How does a small protein grip a surface where greasy and polar side chains lie side by side? Our target, a SnoaL-like domain-containing protein from Actinomycetes, poses that problem: its site mixes phenylalanine, leucine and valine with histidine, asparagine and glutamate, and burying a polar group costs it its water. All structures and effects on binding here come from a computer model rather than from measurement.

The target's sequence is: MSDEITLPEIQEFIAGFWYHYDEGHFDEVGARIGEEMHYLSRSQSGNCPFEHLLAAELHDGAETLAWLIEHRNENPYPCRHHATNVFRLSVDGDSVHVRFYLYVNQITNHVPFGVSSGVVDVGIRRAGDGLVFTSMTVTLDADDSIPFAQHAAEAASASTQPA

We start from this 85-residue helical minibinder: SEYRKYLFMLHSLLAYLSQQYGGSEAYQEFRESVEKAFEKFMEKLESGSSSEEELLREFKEEVKRLVEKFEREFGIKNVYEQFNR

Modelled complex:
Amino acid sequence: MSDEITLPEIQEFIAGFWYHYDEGHFDEVGARIGEEMHYLSRSQSGNCPFEHLLAAELHDGAETLAWLIEHRNENPYPCRHHATNVFRLSVDGDSVHVRFYLYVNQITNHVPFGVSSGVVDVGIRRAGDGLVFTSMTVTLDADDSIPFAQHAAEAASASTQPA
Amino acid sequence: SEYRKYLFMLHSLLAYLSQQYGGSEAYQEFRESVEKAFEKFMEKLESGSSSEEELLREFKEEVKRLVEKFEREFGIKNVYEQFNR
Repeated sequence: MSDEITLPEIQEFIAGFWYHYDEGHFDEVGARIGEEMHYLSRSQSGNCPFEHLLAAELHDGAETLAWLIEHRNENPYPCRHHATNVFRLSVDGDSVHVRFYLYVNQITNHVPFGVSSGVVDVGIRRAGDGLVFTSMTVTLDADDSIPFAQHAAEAASASTQPA
Repeated sequence: SEYRKYLFMLHSLLAYLSQQYGGSEAYQEFRESVEKAFEKFMEKLESGSSSEEELLREFKEEVKRLVEKFEREFGIKNVYEQFNR
């Protein structure tokens, strides 16, 4: 009971992370990243037109923070990362595994518009008085959609063919 | 890097135009032309035939021309300038 990482704690932690990333508060971003950290960012296919811009795989917190700082600074636009549909998937030792949807908008010519969306899986554990990420996998919606019937058929086929 | 900053601009510009004009044949032709220009840029970069700075300059000039052509065809103004500032 007292050791459980609660959904409200998770929601506030994730919201704070994206707010500080968007605003360039990199000390606050770094404070939320564990020394042991597996960061993965890619499109679903791994081969979208802008794959070179979004792809990364990193295996410690310092490298992850450095990449995030460079990535944010290379984007010249103000942007907003919106995390929604946050829920717990499982517990793995001291980490809770969480999934959420990500939506990113910009504002140009006084109009907000969407630039990115995806699904994010994170591992989170307690560290001192707060929380840190132990993993983050960002899978971006950068490939063309397929019709849902086709998606559902492919998912059913995959579940009947174990590795 | 300077080319990654330009790719952020291009991605943002394409997202904007897609949401405003994505159903039109003119946008489809424009998007294909931009994708072909990007493929050509990447091929040249991988071959090492020219410096990255020279290749990026050529790519920027081609993209600018394509966007400005689209602007004229759609009767819109200064989209490229608004994003490439």

The binder's first helix makes most of the contacts, with help from the second and fourth. Each round is compared with the baseline, the best design so far.

The first round changes the binder's lysine 5 to arginine, alanine 15 to serine and glutamate 35 to isoleucine. Predicted affinity is higher. On the first helix, position 5 still touches the target's Glu74, and position 15 its Phe113 and Val115. On the second, Ile35 reaches the target's Pro49, where glutamate had no steady partner. That hydrophobic contact may help, but the three substitutions share the credit, and all carry forward.

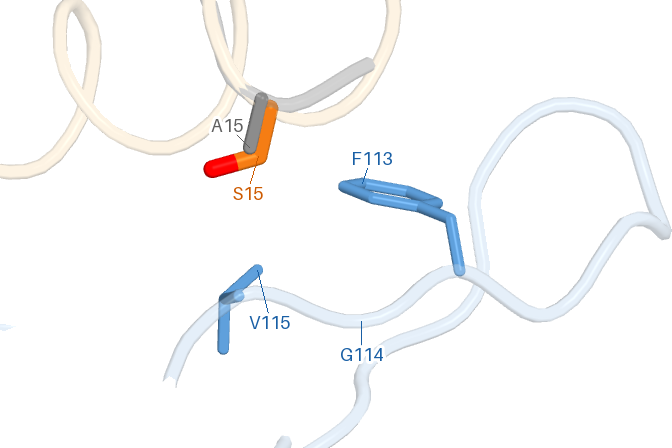
Alanine 15 to serine, with the old side chain gray, the new one orange, and the target's Phe113, Gly114 and Val115 blue. Only one of the repeated predictions is pictured each time, with dashes for its possible hydrogen bonds; the text goes by what most predictions agree on, which may be fewer bonds.

Round two changes arginine 4 to lysine, and the design ranks about the same. Arginine hydrogen-bonds to the target's His71 and the backbone of His52 and Leu53, and forms a salt bridge with Glu74. Lysine merely rests against Glu74. The contacts don't explain why this costs so little. The baseline keeps arginine.

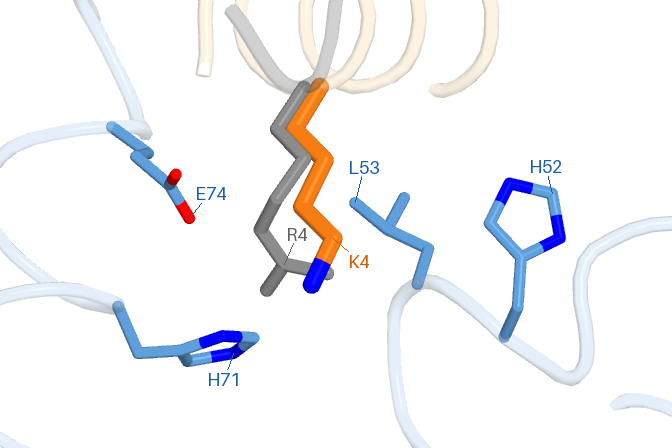
Arginine 4 to lysine, beside the target's His52, Leu53, His71 and Glu74.

Next come histidine 11 to arginine, phenylalanine 74 to methionine and arginine 85 to glutamine. Predicted affinity is essentially unchanged. The binder's His11 hydrogen-bonds to the backbone of the target's Val115, whereas arginine only grazes that region. Binder positions 74 and 85 have no steady target contact before or after. None of these is kept.

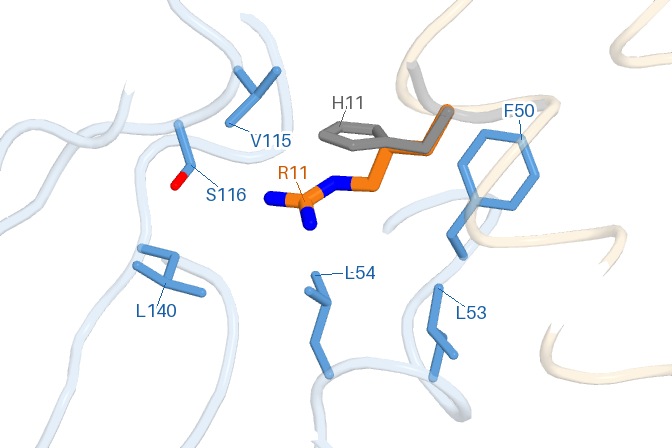
Histidine 11 to arginine, near the target's Leu53, Leu54, Val115 and Ser116.

Round four combines arginine 5 to lysine, phenylalanine 8 to methionine and glutamine 82 to alanine. It ranks worse. The binder's Phe8 lies against the target's Leu53, His71, Glu74 and Asn75; methionine reaches only the last two. On the fourth helix, Ala82 gives up a hydrogen bond to the target's Asn109, though its backbone gains one to Tyr77. Either loss could matter, and the baseline stands.

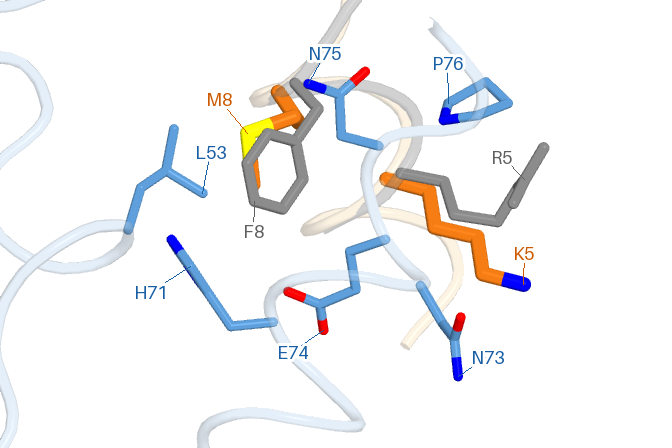
Phenylalanine 8 to methionine and arginine 5 to lysine, with the target's Leu53, His71, Glu74 and Asn75.

Round five pairs arginine 5 to lysine with phenylalanine 8 to leucine. By the model, this design is less likely to bind, so it is dropped. Position 5 still touches the target's Glu74, but leucine loses the target's His71 and Asn75. Though hydrophobic, it seems unable to span what the flat ring covers.

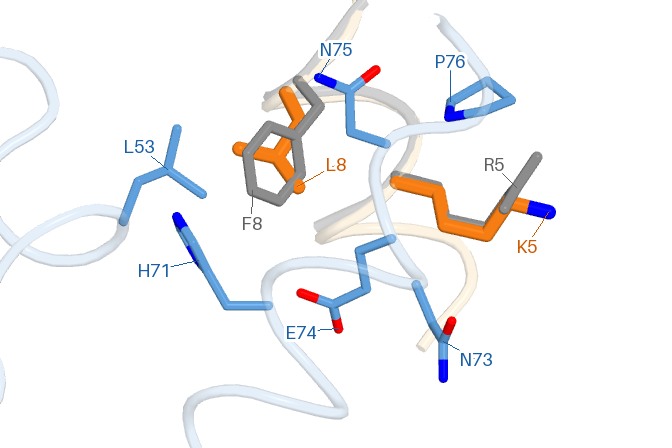
Phenylalanine 8 to leucine and arginine 5 to lysine, facing the target's Leu53, His71, Glu74 and Asn75.

In round six we have phenylalanine 8 to valine, serine 15 to asparagine and phenylalanine 38 to leucine. The ranking holds level, leaving the baseline in place. Valine loses the target's His71, Asn15 keeps serine's partners, and Leu38 on the second helix gains the target's Phe50. A gain may offset a loss, or valine may simply be tolerated.

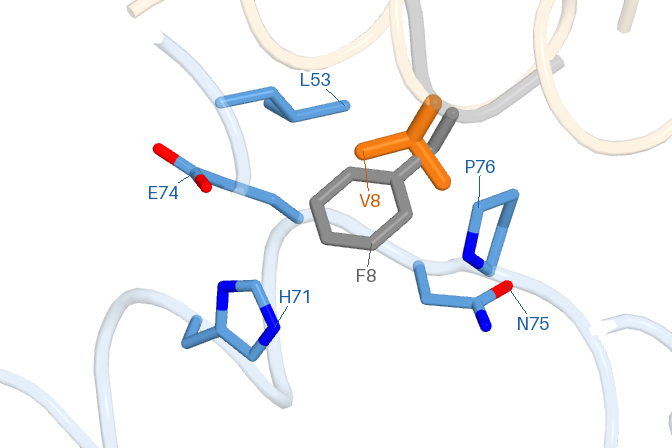
Phenylalanine 8 to valine, among the target's Leu53, His71, Glu74, Asn75 and Pro76.

Round seven takes tyrosine 3 to phenylalanine and phenylalanine 8 to isoleucine. Predicted affinity is lower. Without its hydroxyl, position 3 still touches the target's His52 but loses the hydrogen bond to it. Isoleucine, like valine, misses the target's His71. We cannot separate the two effects, and neither substitution is kept.

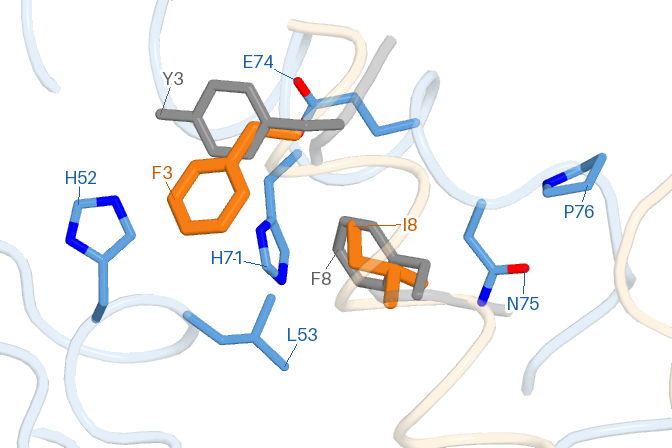
Phenylalanine 8 to isoleucine and tyrosine 3 to phenylalanine, with the target's His52, Leu53, His71 and Glu74.

Round eight brings histidine 11 to arginine, serine 12 to glycine and leucine 13 to isoleucine, all on the first helix. The combination is computed to be favorable. Arg11 now lies against the target's Leu53 and Val115, without histidine's hydrogen bond. Glycine gives up serine's hydrogen bond to the target's Gln106 and its contact with Tyr77, while position 13 has no steady partner. The binder's Arg4 also loses hydrogen bonds. Perhaps glycine lets the helix settle differently, but the contacts don't explain the gain. All three enter the baseline.

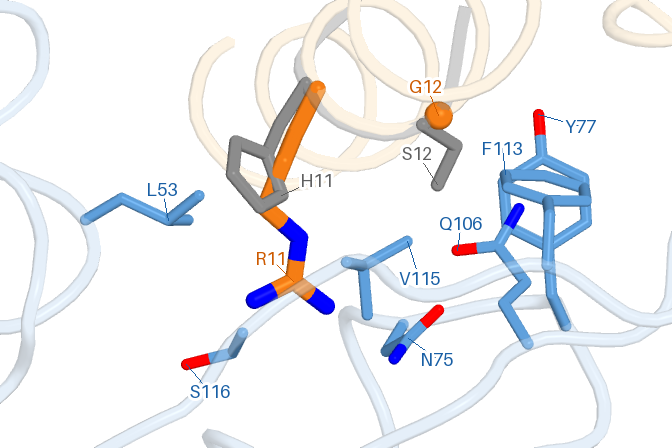
Histidine 11 to arginine and serine 12 to glycine, near the target's Leu53, Tyr77, Gln106 and Val115.

Round nine tries phenylalanine 74 to methionine alone, and it is computed to be neutral. Neither side chain at this position on the binder's third helix steadily touches the target, which is probably why. Phenylalanine stays.

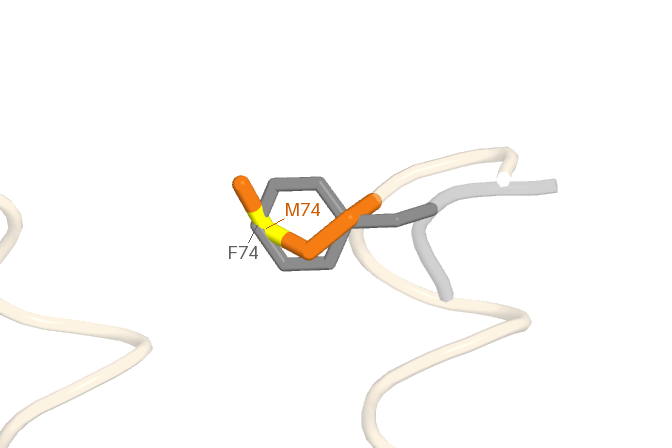
Phenylalanine 74 to methionine, with no target residue close enough to draw.

For round ten, the substitutions are serine 15 to tyrosine and tyrosine 16 to methionine. The design ranks worse and is set aside. Tyr15 meets the same target residues as serine, Phe113 and Val115, so its bulk adds no partner. Met16 keeps the target's Phe113 but loses Val111. Crowding at one position or thinner coverage at the other could be responsible.

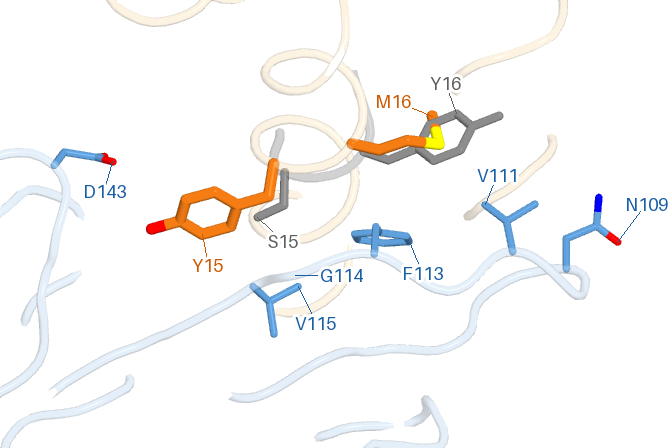
Serine 15 to tyrosine and tyrosine 16 to methionine, beside the target's Val111, Phe113 and Val115.

Round eleven changes arginine 11 to isoleucine. The design is about as likely to bind, by the model. Isoleucine trades the target's Leu53 and Val115 for Phe50, one hydrophobic patch for another, which suggests that a positive charge is not essential here. The baseline retains arginine.

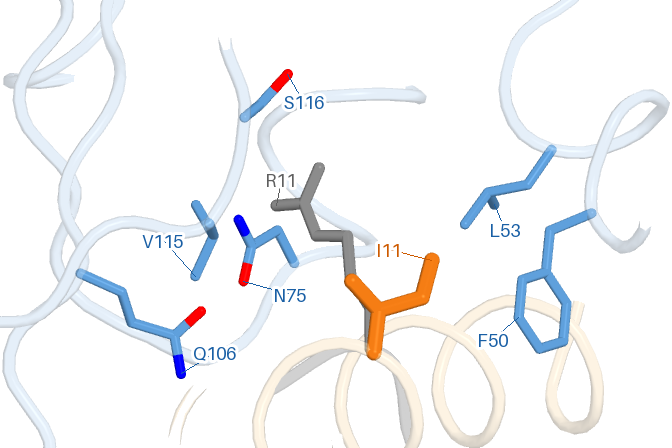
Arginine 11 to isoleucine, with the target's Phe50, Leu53 and Val115.

Round twelve joins leucine 14 to glycine with glutamine 82 to alanine. Predicted affinity is far lower, and both are discarded. The binder's Leu14 covers the target's Phe50; glycine abandons that contact and may also loosen the first helix. Ala82 replaces packing against the target's Asn109 with a backbone hydrogen bond. Uncovering Phe50 is a plausible cause, but Ala82 also appeared in round four's setback, and neither substitution is isolated.

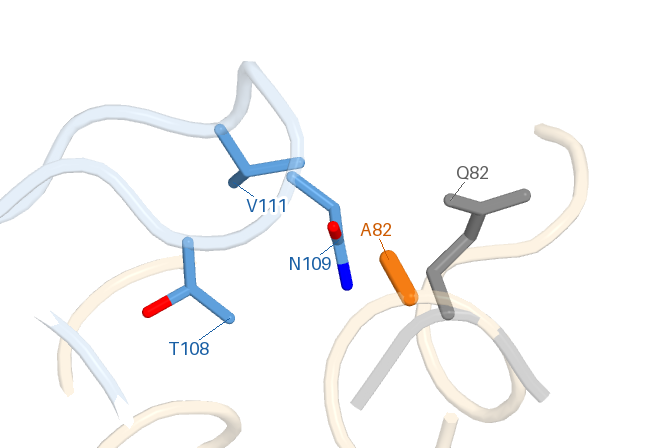
Glutamine 82 to alanine, next to the target's Thr108, Asn109 and Val111.

Round thirteen changes arginine 5 to aspartate, phenylalanine 8 to tyrosine and phenylalanine 38 to tyrosine. This ranks far worse. Asp5 puts a negative charge close to the target's Glu74. Tyr8 hydrogen-bonds to the target's His71 and Leu53 backbone, and Tyr38 to its His52. Those new bonds may fail to repay the charge repulsion, or the cost of stripping water from the hydroxyls. The baseline is unchanged.

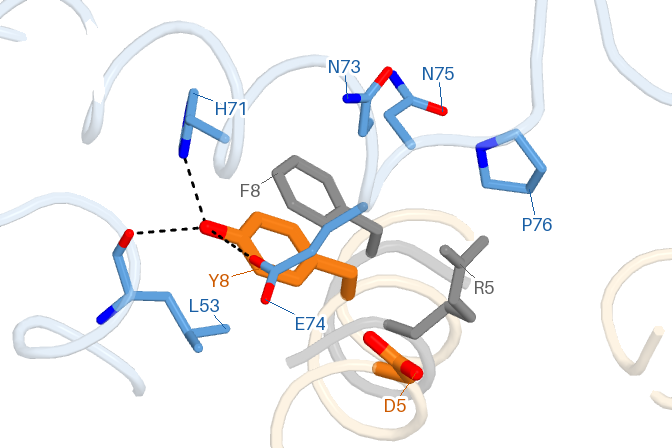
Phenylalanine 8 to tyrosine and arginine 5 to aspartate, facing the target's Leu53, His71 and Glu74.

In round fourteen, arginine 4 to lysine comes with methionine 9 to isoleucine. The model finds this design more likely to bind, and both carry forward. The partners stay the same: the target's Glu74 for position 4 and its Tyr77 for position 9. The less flexible isoleucine may sit better against the ring. Yet Arg4 has shed hydrogen bonds since round two, so lysine need not be neutral this time.

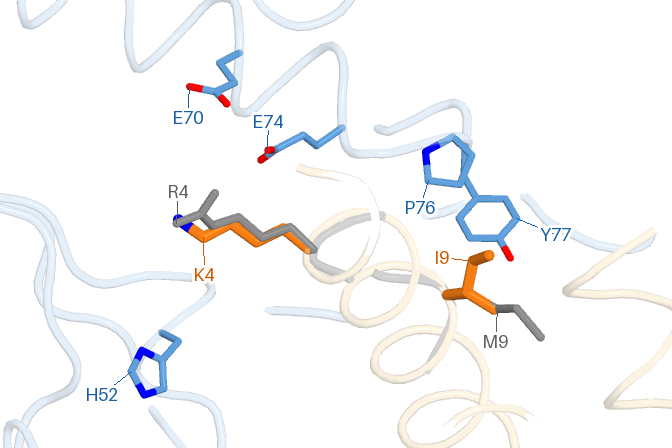
Arginine 4 to lysine and methionine 9 to isoleucine, with the target's Glu74, Pro76 and Tyr77.

Round fifteen changes tyrosine 3 to tryptophan. Predicted affinity is higher. In this baseline, Tyr3 has no steady target contact, while the larger indole reaches the target's His52. The substitution stands alone, so it earns the credit, probably through packing between the rings, and it is kept.

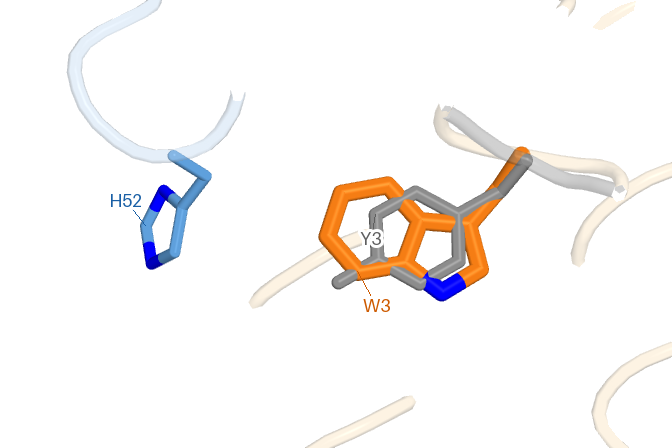
Tyrosine 3 to tryptophan, beside the target's His52.

That gives us the best design overall, which ranks far better than the start and has a confidently predicted interface: SEWKRYLFILRGILSYLSQQYGGSEAYQEFRESVIKAFEKFMEKLESGSSSEEELLREFKEEVKRLVEKFEREFGIKNVYEQFNR

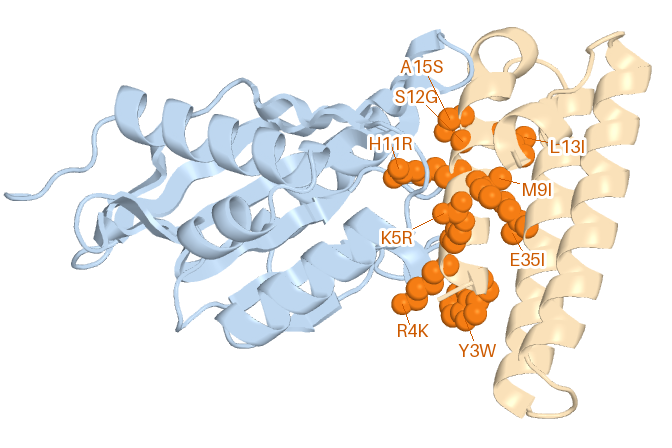
The whole final complex, with the target pale blue, the binder pale orange, and side chains that differ from the start as orange spheres.

So what does this target want? The predictions favor broad hydrophobic coverage, led by the binder's first helix. They favor tryptophan at position 3 against the target's His52, and phenylalanine at 8 across its Leu53, His71, Glu74 and Asn75, although position 8 never changes alone and one design with valine holds level. The binder's Leu7, Leu14, Ile35 and Phe38 surround the target's Phe50. Its Ile9 and Phe83 meet the target's Tyr77, and its Tyr16 meets Phe113.

Around that core, the favored design has small residues at 12 and 15, positive side chains at 4 and 5 near the target's Glu74, and glutamine at 82 bonding to the target's Asn109. Position 11 accepts arginine or isoleucine. From grouped substitutions, the predictions caution against an acid at 5, glycine at 14, a bulky 15 paired with a ringless 16, alanine at 82, and most replacements at 8. And they give no steady reward for extra hydrogen bonds, so ask first how well a side chain covers the surface.